Target, bacterial arsenate reductase: MTLYGLPTCSLCAAALKAFAAADIAVTFRDIRADPLTAEEWAPLIHEFGSTLIDRKSPAYRSLSAFLRESDTDAQLLANPVLMARPVITDGTRFTLGWDAPQQAAWGL

Starting nanobody binder, numbered sequentially along the chain: EVQLVESGGGLVQAGESLRLSCAASGSVLSKYLVGWYRQPPGKQREGVAAISVSNSAVYAESVKGRFAISKANAKNTVYLQMNSLRPEDTAVYYCKVWSGKRDYWGQGTQVTVSS

Modelled complex:
Amino acid sequence: MTLYGLPTCSLCAAALKAFAAADIAVTFRDIRADPLTAEEWAPLIHEFGSTLIDRKSPAYRSLSAFLRESDTDAQLLANPVLMARPVITDGTRFTLGWDAPQQAAWGL
Amino acid sequence: EVQLVESGGGLVQAGESLRLSCAASGSVLSKYLVGWYRQPPGKQREGVAAISVSNSAVYAESVKGRFAISKANAKNTVYLQMNSLRPEDTAVYYCKVWSGKRDYWGQGTQVTVSS
């Protein structure tokens, strides 16, 4: 099971703490320090589509106008910090965010 | 490490066409977003075109319909076909790769469009 996010993301930190408290093993993937390849992005983009882009983030406001017109894969390859967080998957189940439904999906 | 080498620049008349090439080291084009920027005389560097691994392309508004980006993954080469060239297209053109950790740039190739 992998959690994609940033160490500075409060929701990512909350999710990691909840998994640790429940004794559930999860691998943290820091998407800035260890960027995803196009092959790794593909299943996430397939599951979430354009909702994978956090359009309210500072990273999105900093994105050049020309790249804002590009598709989700181009935007994430240009700047992985655009990814809405956390994304959690065991390879079959995928969740985005850390509200009650996502917590329940992982038995929390 | 990524190395990028642009070629194909030169002096052309307005209305003519020119094709730029960017040869990349390694298997860059199957992994990363690649594109073209330009720096007109006395101006800041600006985005021109980019193409994703899925071959989805995006263009600056000023070049839409006139420029076409493409790539040949087997040759590790990205191309910029520039048609209907105008004097305002005069610039140094740079190939760029977004690797996620850092950006890589070529040395640039000069394109000059005379009226």

All structures and outcomes were computed rather than measured, so every effect on binding is a prediction.

## Candidate 1: position 55

Aspartate was tried in place of the binder's Asn55, a CDR2 residue with no lasting target contact. With it in place, the target was predicted to be engaged about as well as by the starting design, which remained the incumbent. Asp55 also stayed clear of the target, which probably explained why the added charge mattered little.

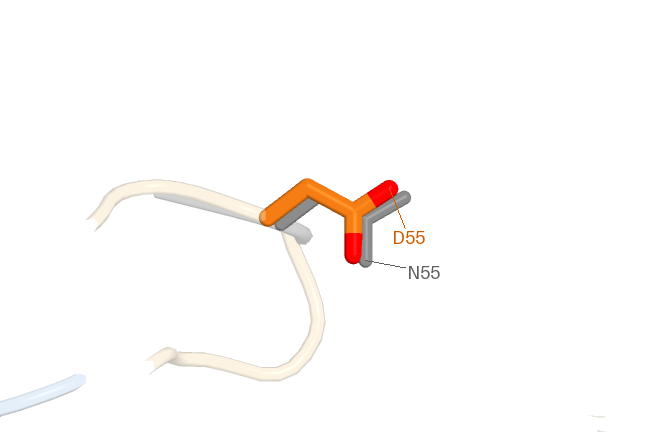
Aspartate (orange) in place of binder Asn55 (gray), with no target residue (blue in these close-ups) near enough to draw. The close-ups each come from a single predicted structure, whose polar contacts are dashed; a bond that most other predictions lack is treated as absent in the text.

## Candidate 2: position 98

Isoleucine went in place of Trp98, which reached from the binder's CDR3 to target Leu67 and Ala78. This interface was predicted to bind far worse, and the substitution was dropped. No reliable bound arrangement emerged. The broad indole ring probably covered these helical residues in a way that a smaller, branched hydrophobe could not.

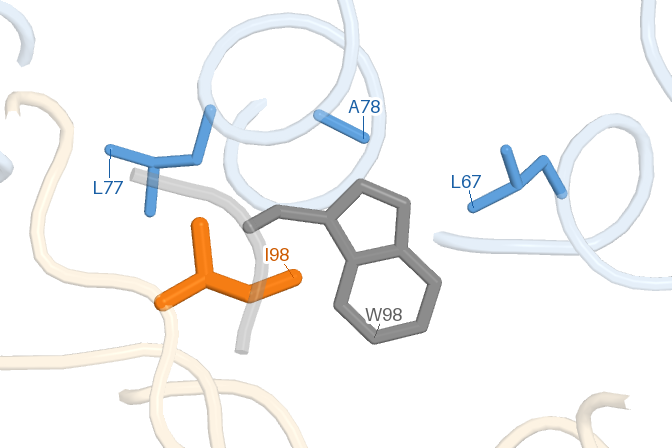
Isoleucine in place of binder Trp98, with target Leu67, Leu77 and Ala78.

## Candidate 3: positions 58 and 98

The binder received aspartate in place of Val58, which lay against target Phe66, Glu69 and Ser70, and phenylalanine in place of Trp98, the partner of target Leu67 and Ala78. The modelled interaction lost much of its strength against the incumbent, and neither substitution was kept. The binder could not be placed with confidence. A carboxylate beside target Phe66 and Glu69 could have been unfavorable, as could a smaller ring at 98, but the effects were not separated.

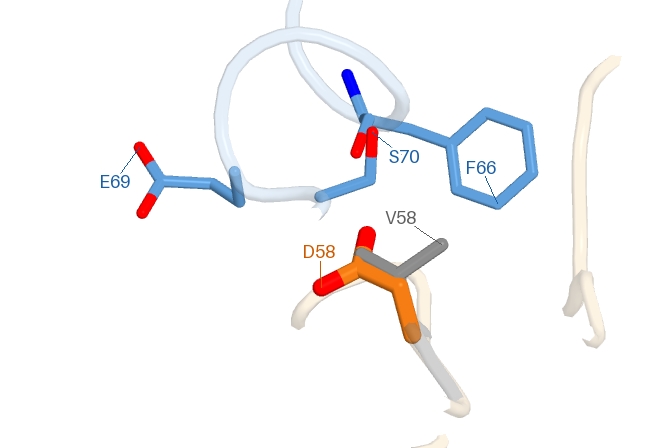
Aspartate in place of binder Val58, overlaid on the incumbent's pose, with target Phe66, Glu69 and Ser70.

## Candidate 4: positions 33 and 100

This binder had valine in place of Leu33 in CDR1 and aspartate in place of Gly100 in CDR3. The leucine had rested on target Ala74 and Ala78, while the glycine grazed target Pro35, Leu77 and Pro80. With the incumbent as the baseline, the pair sharply lowered predicted affinity and was discarded. Its binding geometry was uncertain. Shorter reach at 33 and crowding at 100 were both plausible causes.

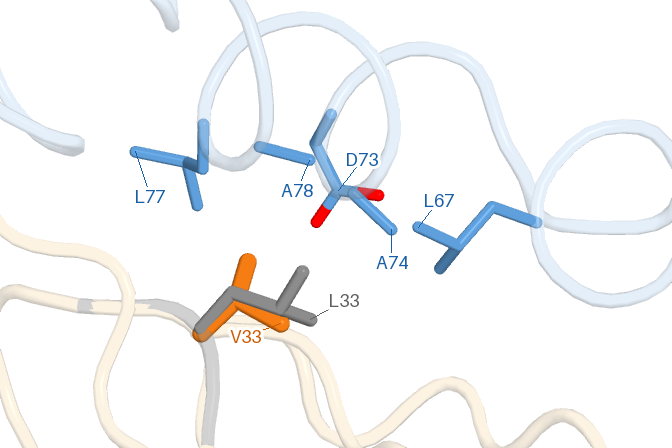
Valine in place of binder Leu33, overlaid on the incumbent's pose, with target residues including Ala74 and Ala78.

## Candidate 5: position 30

Threonine went in place of the binder's Ser30, a CDR1 residue without a persistent target partner. The target was predicted to be engaged about as well as by the incumbent, which was retained. Thr30 found no partner either, so its extra methyl group probably lay outside the interface.

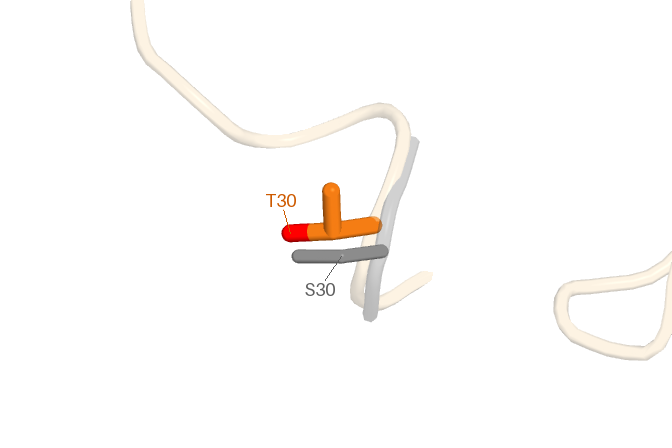
Threonine in place of binder Ser30, with no target residue close enough to show.

## Candidate 6: position 53

Glycine was put in place of the binder's Val53, which had leaned on target Ala38. This interface was predicted to bind better, and the candidate became the incumbent.

Gly53 only brushed target Ala38 and Leu77, but binder Lys31 now settled against target Thr37 and formed a backbone-to-backbone hydrogen bond with target Ala38. Removing the branched side chain probably let CDR1 approach, exchanging a small nonpolar contact for main-chain pairing.

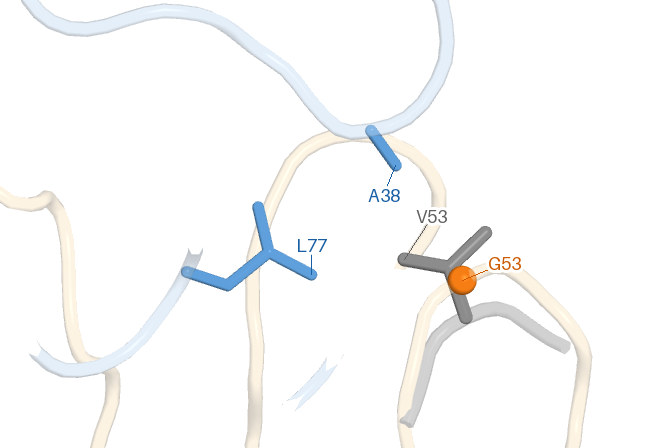
Glycine in place of binder Val53, with target Ala38 and Leu77.

## Candidate 7: positions 53 and 59

The binder took aspartate in place of Gly53, which skimmed target Ala38 and Leu77, and phenylalanine in place of Tyr59, which lightly touched target Phe66. The computed interaction lost strength against the incumbent, and both were dropped. Asp53 held no stable contact, while Phe59 grazed target Phe66 and Glu69. Restoring a side chain at 53 may have undone the benefit of glycine, although the lost hydroxyl at 59 could also have contributed.

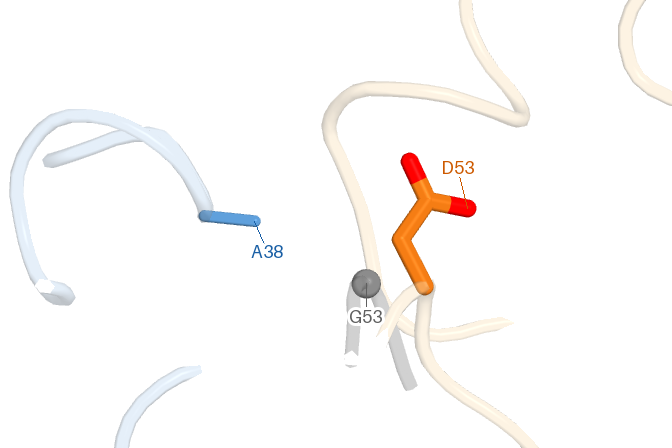
Aspartate in place of binder Gly53, with target Ala38.

## Candidate 8: position 30

Lysine was tried in place of the binder's Ser30, by now in marginal contact with target Ala38. It left predicted affinity near the baseline, and the incumbent stood. Lys30 made the same faint contact. Together with the threonine result, this suggested a peripheral position tolerant of both size and charge.

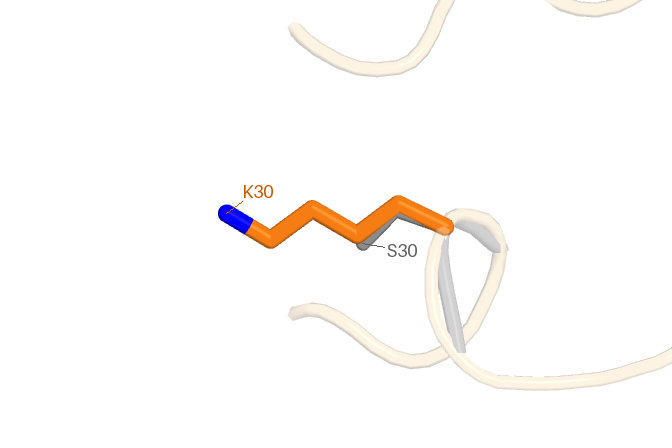
Lysine in place of binder Ser30, with no target residue drawn.

## Candidate 9: positions 31 and 56

The binder carried serine in place of Lys31 and arginine in place of Ser56. Lys31 had contacted target Thr37 and the backbone of target Ala38, and Ser56 had hydrogen-bonded to target Asp71. With both in place, the target was predicted to be engaged less well than by the incumbent, so neither was kept.

Ser31 preserved both contacts, consistent with a hydrogen bond that needed only the main chain. Arg56 formed a salt bridge with target Asp71. That pairing may not have repaid the cost of desolvating and ordering a long side chain, but the contacts alone did not explain the loss or assign it to either substitution.

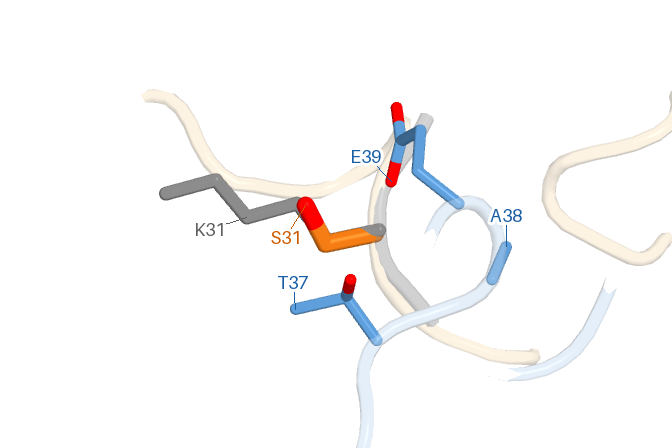
Serine in place of binder Lys31, with target Thr37, Ala38 and Glu39.

## Candidate 10: position 99

Tyrosine went in place of the binder's Ser99, which just reached target Pro35. The modelled interface bound worse, and the incumbent stayed. Tyr99 found no consistent partner. Elsewhere, binder Tyr32 gained contact with target Thr37, while binder Val58 lost contact with target Glu69. The bulky ring may have shifted how the whole binder sat.

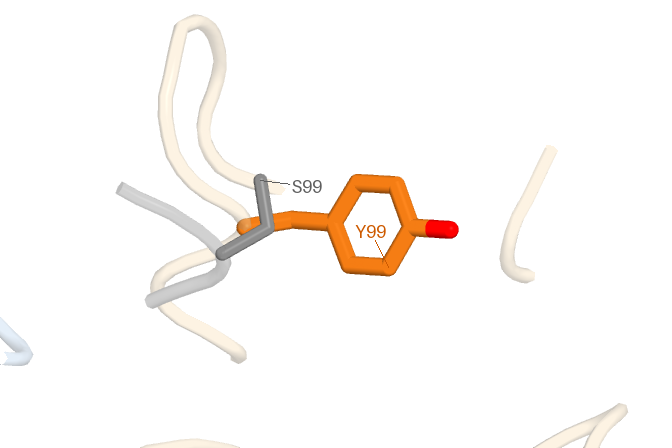
Tyrosine in place of binder Ser99, with no target residue near enough to appear.

## Candidate 11: position 58

Tryptophan was tried in place of the binder's Val58, which nestled against target Phe66, Glu69 and Ser70. The predicted interaction lost strength against the incumbent, and valine was retained. Trp58 lay on target Ser70 and Ala74, giving up target Phe66 and Glu69. The site appeared to suit a compact hydrophobe better than a large ring.

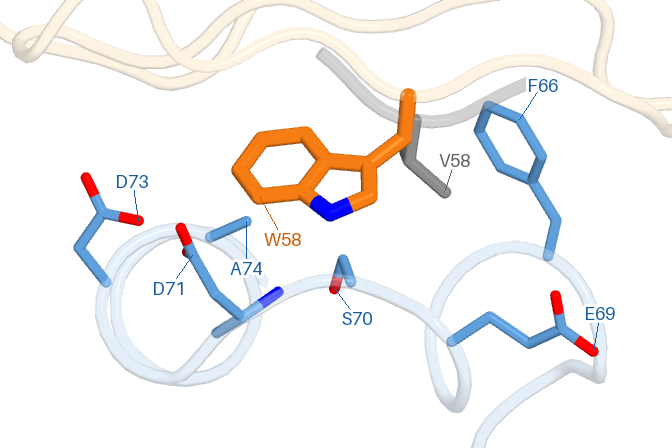
Tryptophan in place of binder Val58, with target residues including Phe66, Glu69, Ser70 and Ala74.

## Candidate 12: position 100

Serine was put in place of the binder's Gly100, which passed close to target Pro35, Leu77 and Pro80. Relative to the incumbent, it greatly lowered predicted affinity and was rejected. Ser100 pressed more fully on target Pro35 and Pro80, so closer contact brought no benefit. Even a small side chain may have crowded this spot, or CDR3 may have needed a backbone conformation that only glycine adopts easily.

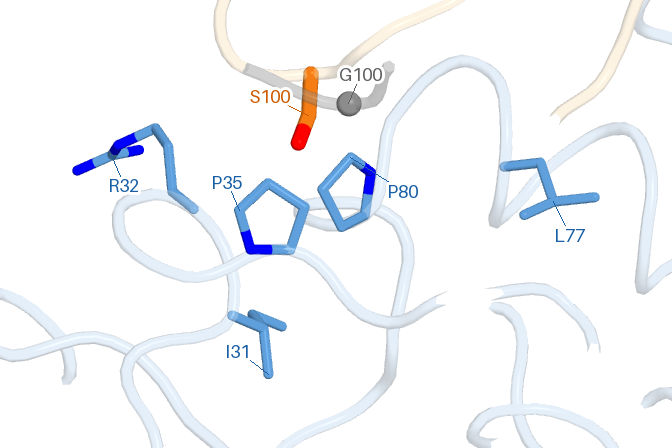
Serine in place of binder Gly100, with target Ile31, Arg32, Pro35, Leu77 and Pro80.

## Candidate 13: positions 99 and 102

The binder received threonine in place of Ser99, which grazed target Pro35, and tyrosine in place of Arg102, which had no regular target contact. With these in place, the target was predicted to be engaged better than by the incumbent, and both were carried forward alongside Gly53.

Thr99 still only grazed target Pro35, and Tyr102 stayed off the target, so the contacts did not explain the gain. A steadier CDR3 was one possibility, but neither substitution could be credited alone.

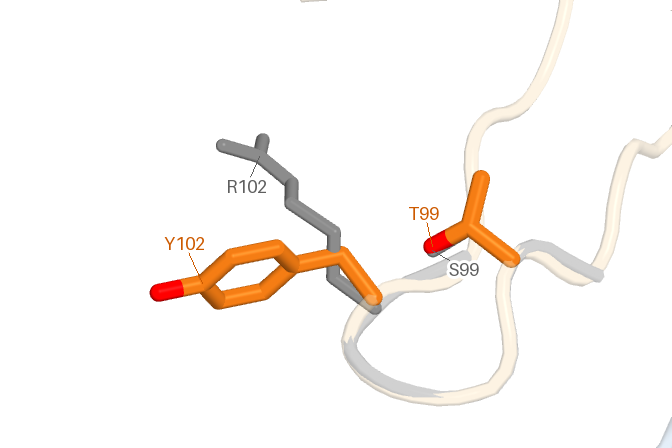
Threonine in place of binder Ser99 and tyrosine in place of binder Arg102, with no target residue drawn.

## Candidate 14: positions 31 and 100

This binder had phenylalanine in place of Lys31, the partner of target Thr37 and Ala38, and methionine in place of Gly100, which now skirted target Arg32, Pro35, Leu77 and Pro80. Its interface was predicted to bind far worse, and it was set aside. No trustworthy pose was obtained. The loss matched the other replacements of Gly100, although Phe31 may have added to it.

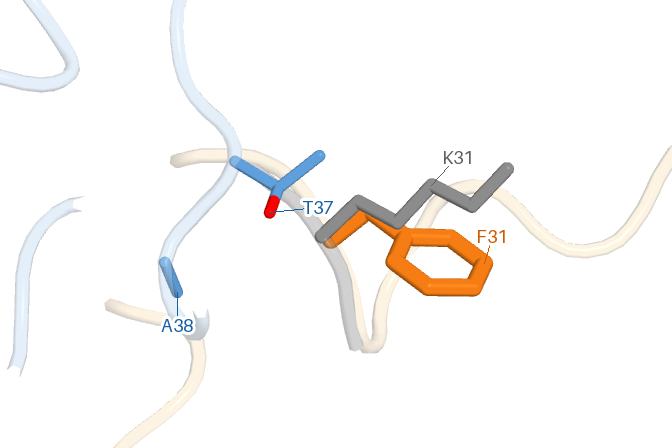
Phenylalanine in place of binder Lys31, with target Thr37 and Ala38.

## Candidate 15: position 57

Isoleucine went in place of the binder's Ala57, a CDR2 residue without sustained target contact. The computed interaction gained strength over the incumbent, and this candidate replaced it.

Ile57 did not engage the target either, but nearby hydrogen bonds changed. Binder Ser56 switched from target Asp71 to target Asp73, and binder Ser54 lost its bond to that same Asp73. The branched side chain may have helped indirectly by adjusting the shape of CDR2.

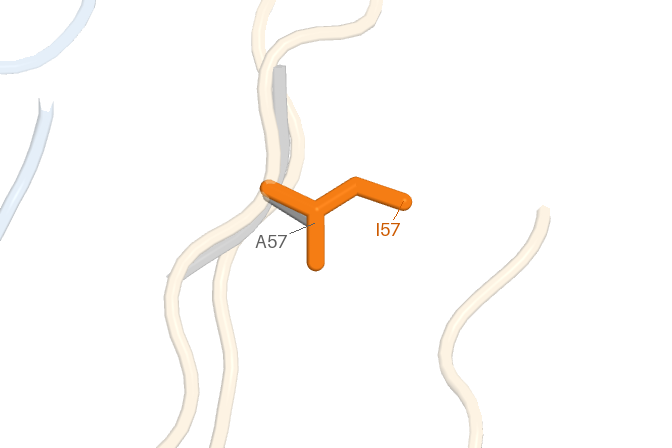
Isoleucine in place of binder Ala57, with no target residue close enough to draw.

## Candidate 16: position 33

Methionine was tried in place of the binder's Leu33, which spanned target Ala74 and Ala78. Against the incumbent, it steeply lowered predicted affinity and was not kept. Met33 held target Ala74 but lost target Ala78. New contacts from binder Ser52 to target Ala74, and a hydrogen bond from binder Ser54 to target Asp73, did not compensate. Leucine's length and forked end probably fitted these alanines, a helical turn apart, better than flexible methionine.

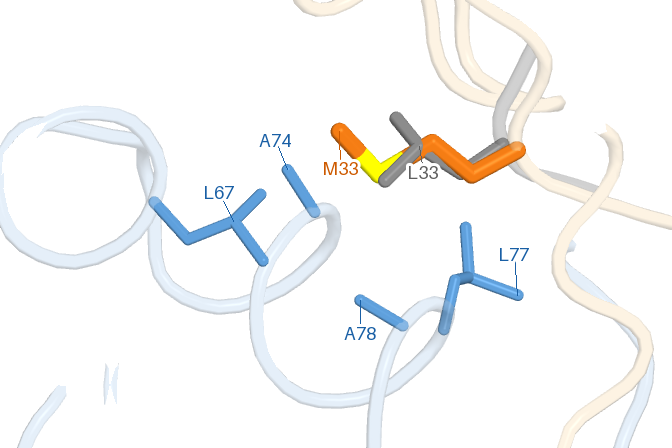
Methionine in place of binder Leu33, with target Leu67, Ala74, Leu77 and Ala78.

## What the predictions favored

The best design overall was candidate 15: EVQLVESGGGLVQAGESLRLSCAASGSVLSKYLVGWYRQPPGKQREGVAAISGSNSIVYAESVKGRFAISKANAKNTVYLQMNSLRPEDTAVYYCKVWTGKYDYWGQGTQVTVSS

It carried glycine in place of Val53, isoleucine in place of Ala57, threonine in place of Ser99 and tyrosine in place of Arg102. It was predicted to bind far better than the starting design, with a confidently modelled interface.

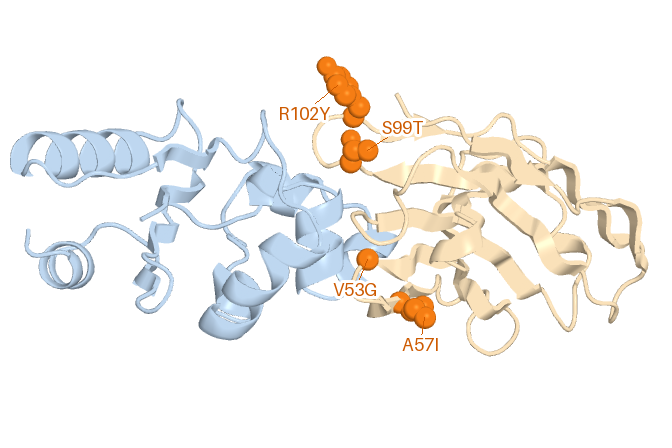
The final complex, with the target pale blue, the binder pale orange and side chains that differ from the start as orange spheres.

The predictions favored closely fitted hydrophobic side chains against the target's helices. Binder Leu33 covered target Ala74 and Ala78, and binder Trp98 covered target Leu67 and Ala78. Binder Tyr37, Ala50 and the compact Val58 gathered around target Phe66. Shape appeared to matter, since other hydrophobes at 33, 58 and 98 all lowered predicted affinity.

Around that core, the small hydroxyl side chains of binder Ser52 and Ser56 bonded to target Asp73, and binder Lys101 lay against target Pro35. Binder Lys31 rested on target Thr37 and paired through its backbone with target Ala38. The predicted gains came from residues that themselves made little or no contact: glycine at 53, isoleucine at 57, and Thr99 with Tyr102. Binder position 30 tolerated both alternatives tried.

Above all, the predictions favored keeping the binder's Leu33, Trp98 and Gly100. They also favored leaving room at 53 and avoiding large aromatic rings at 58 and 99.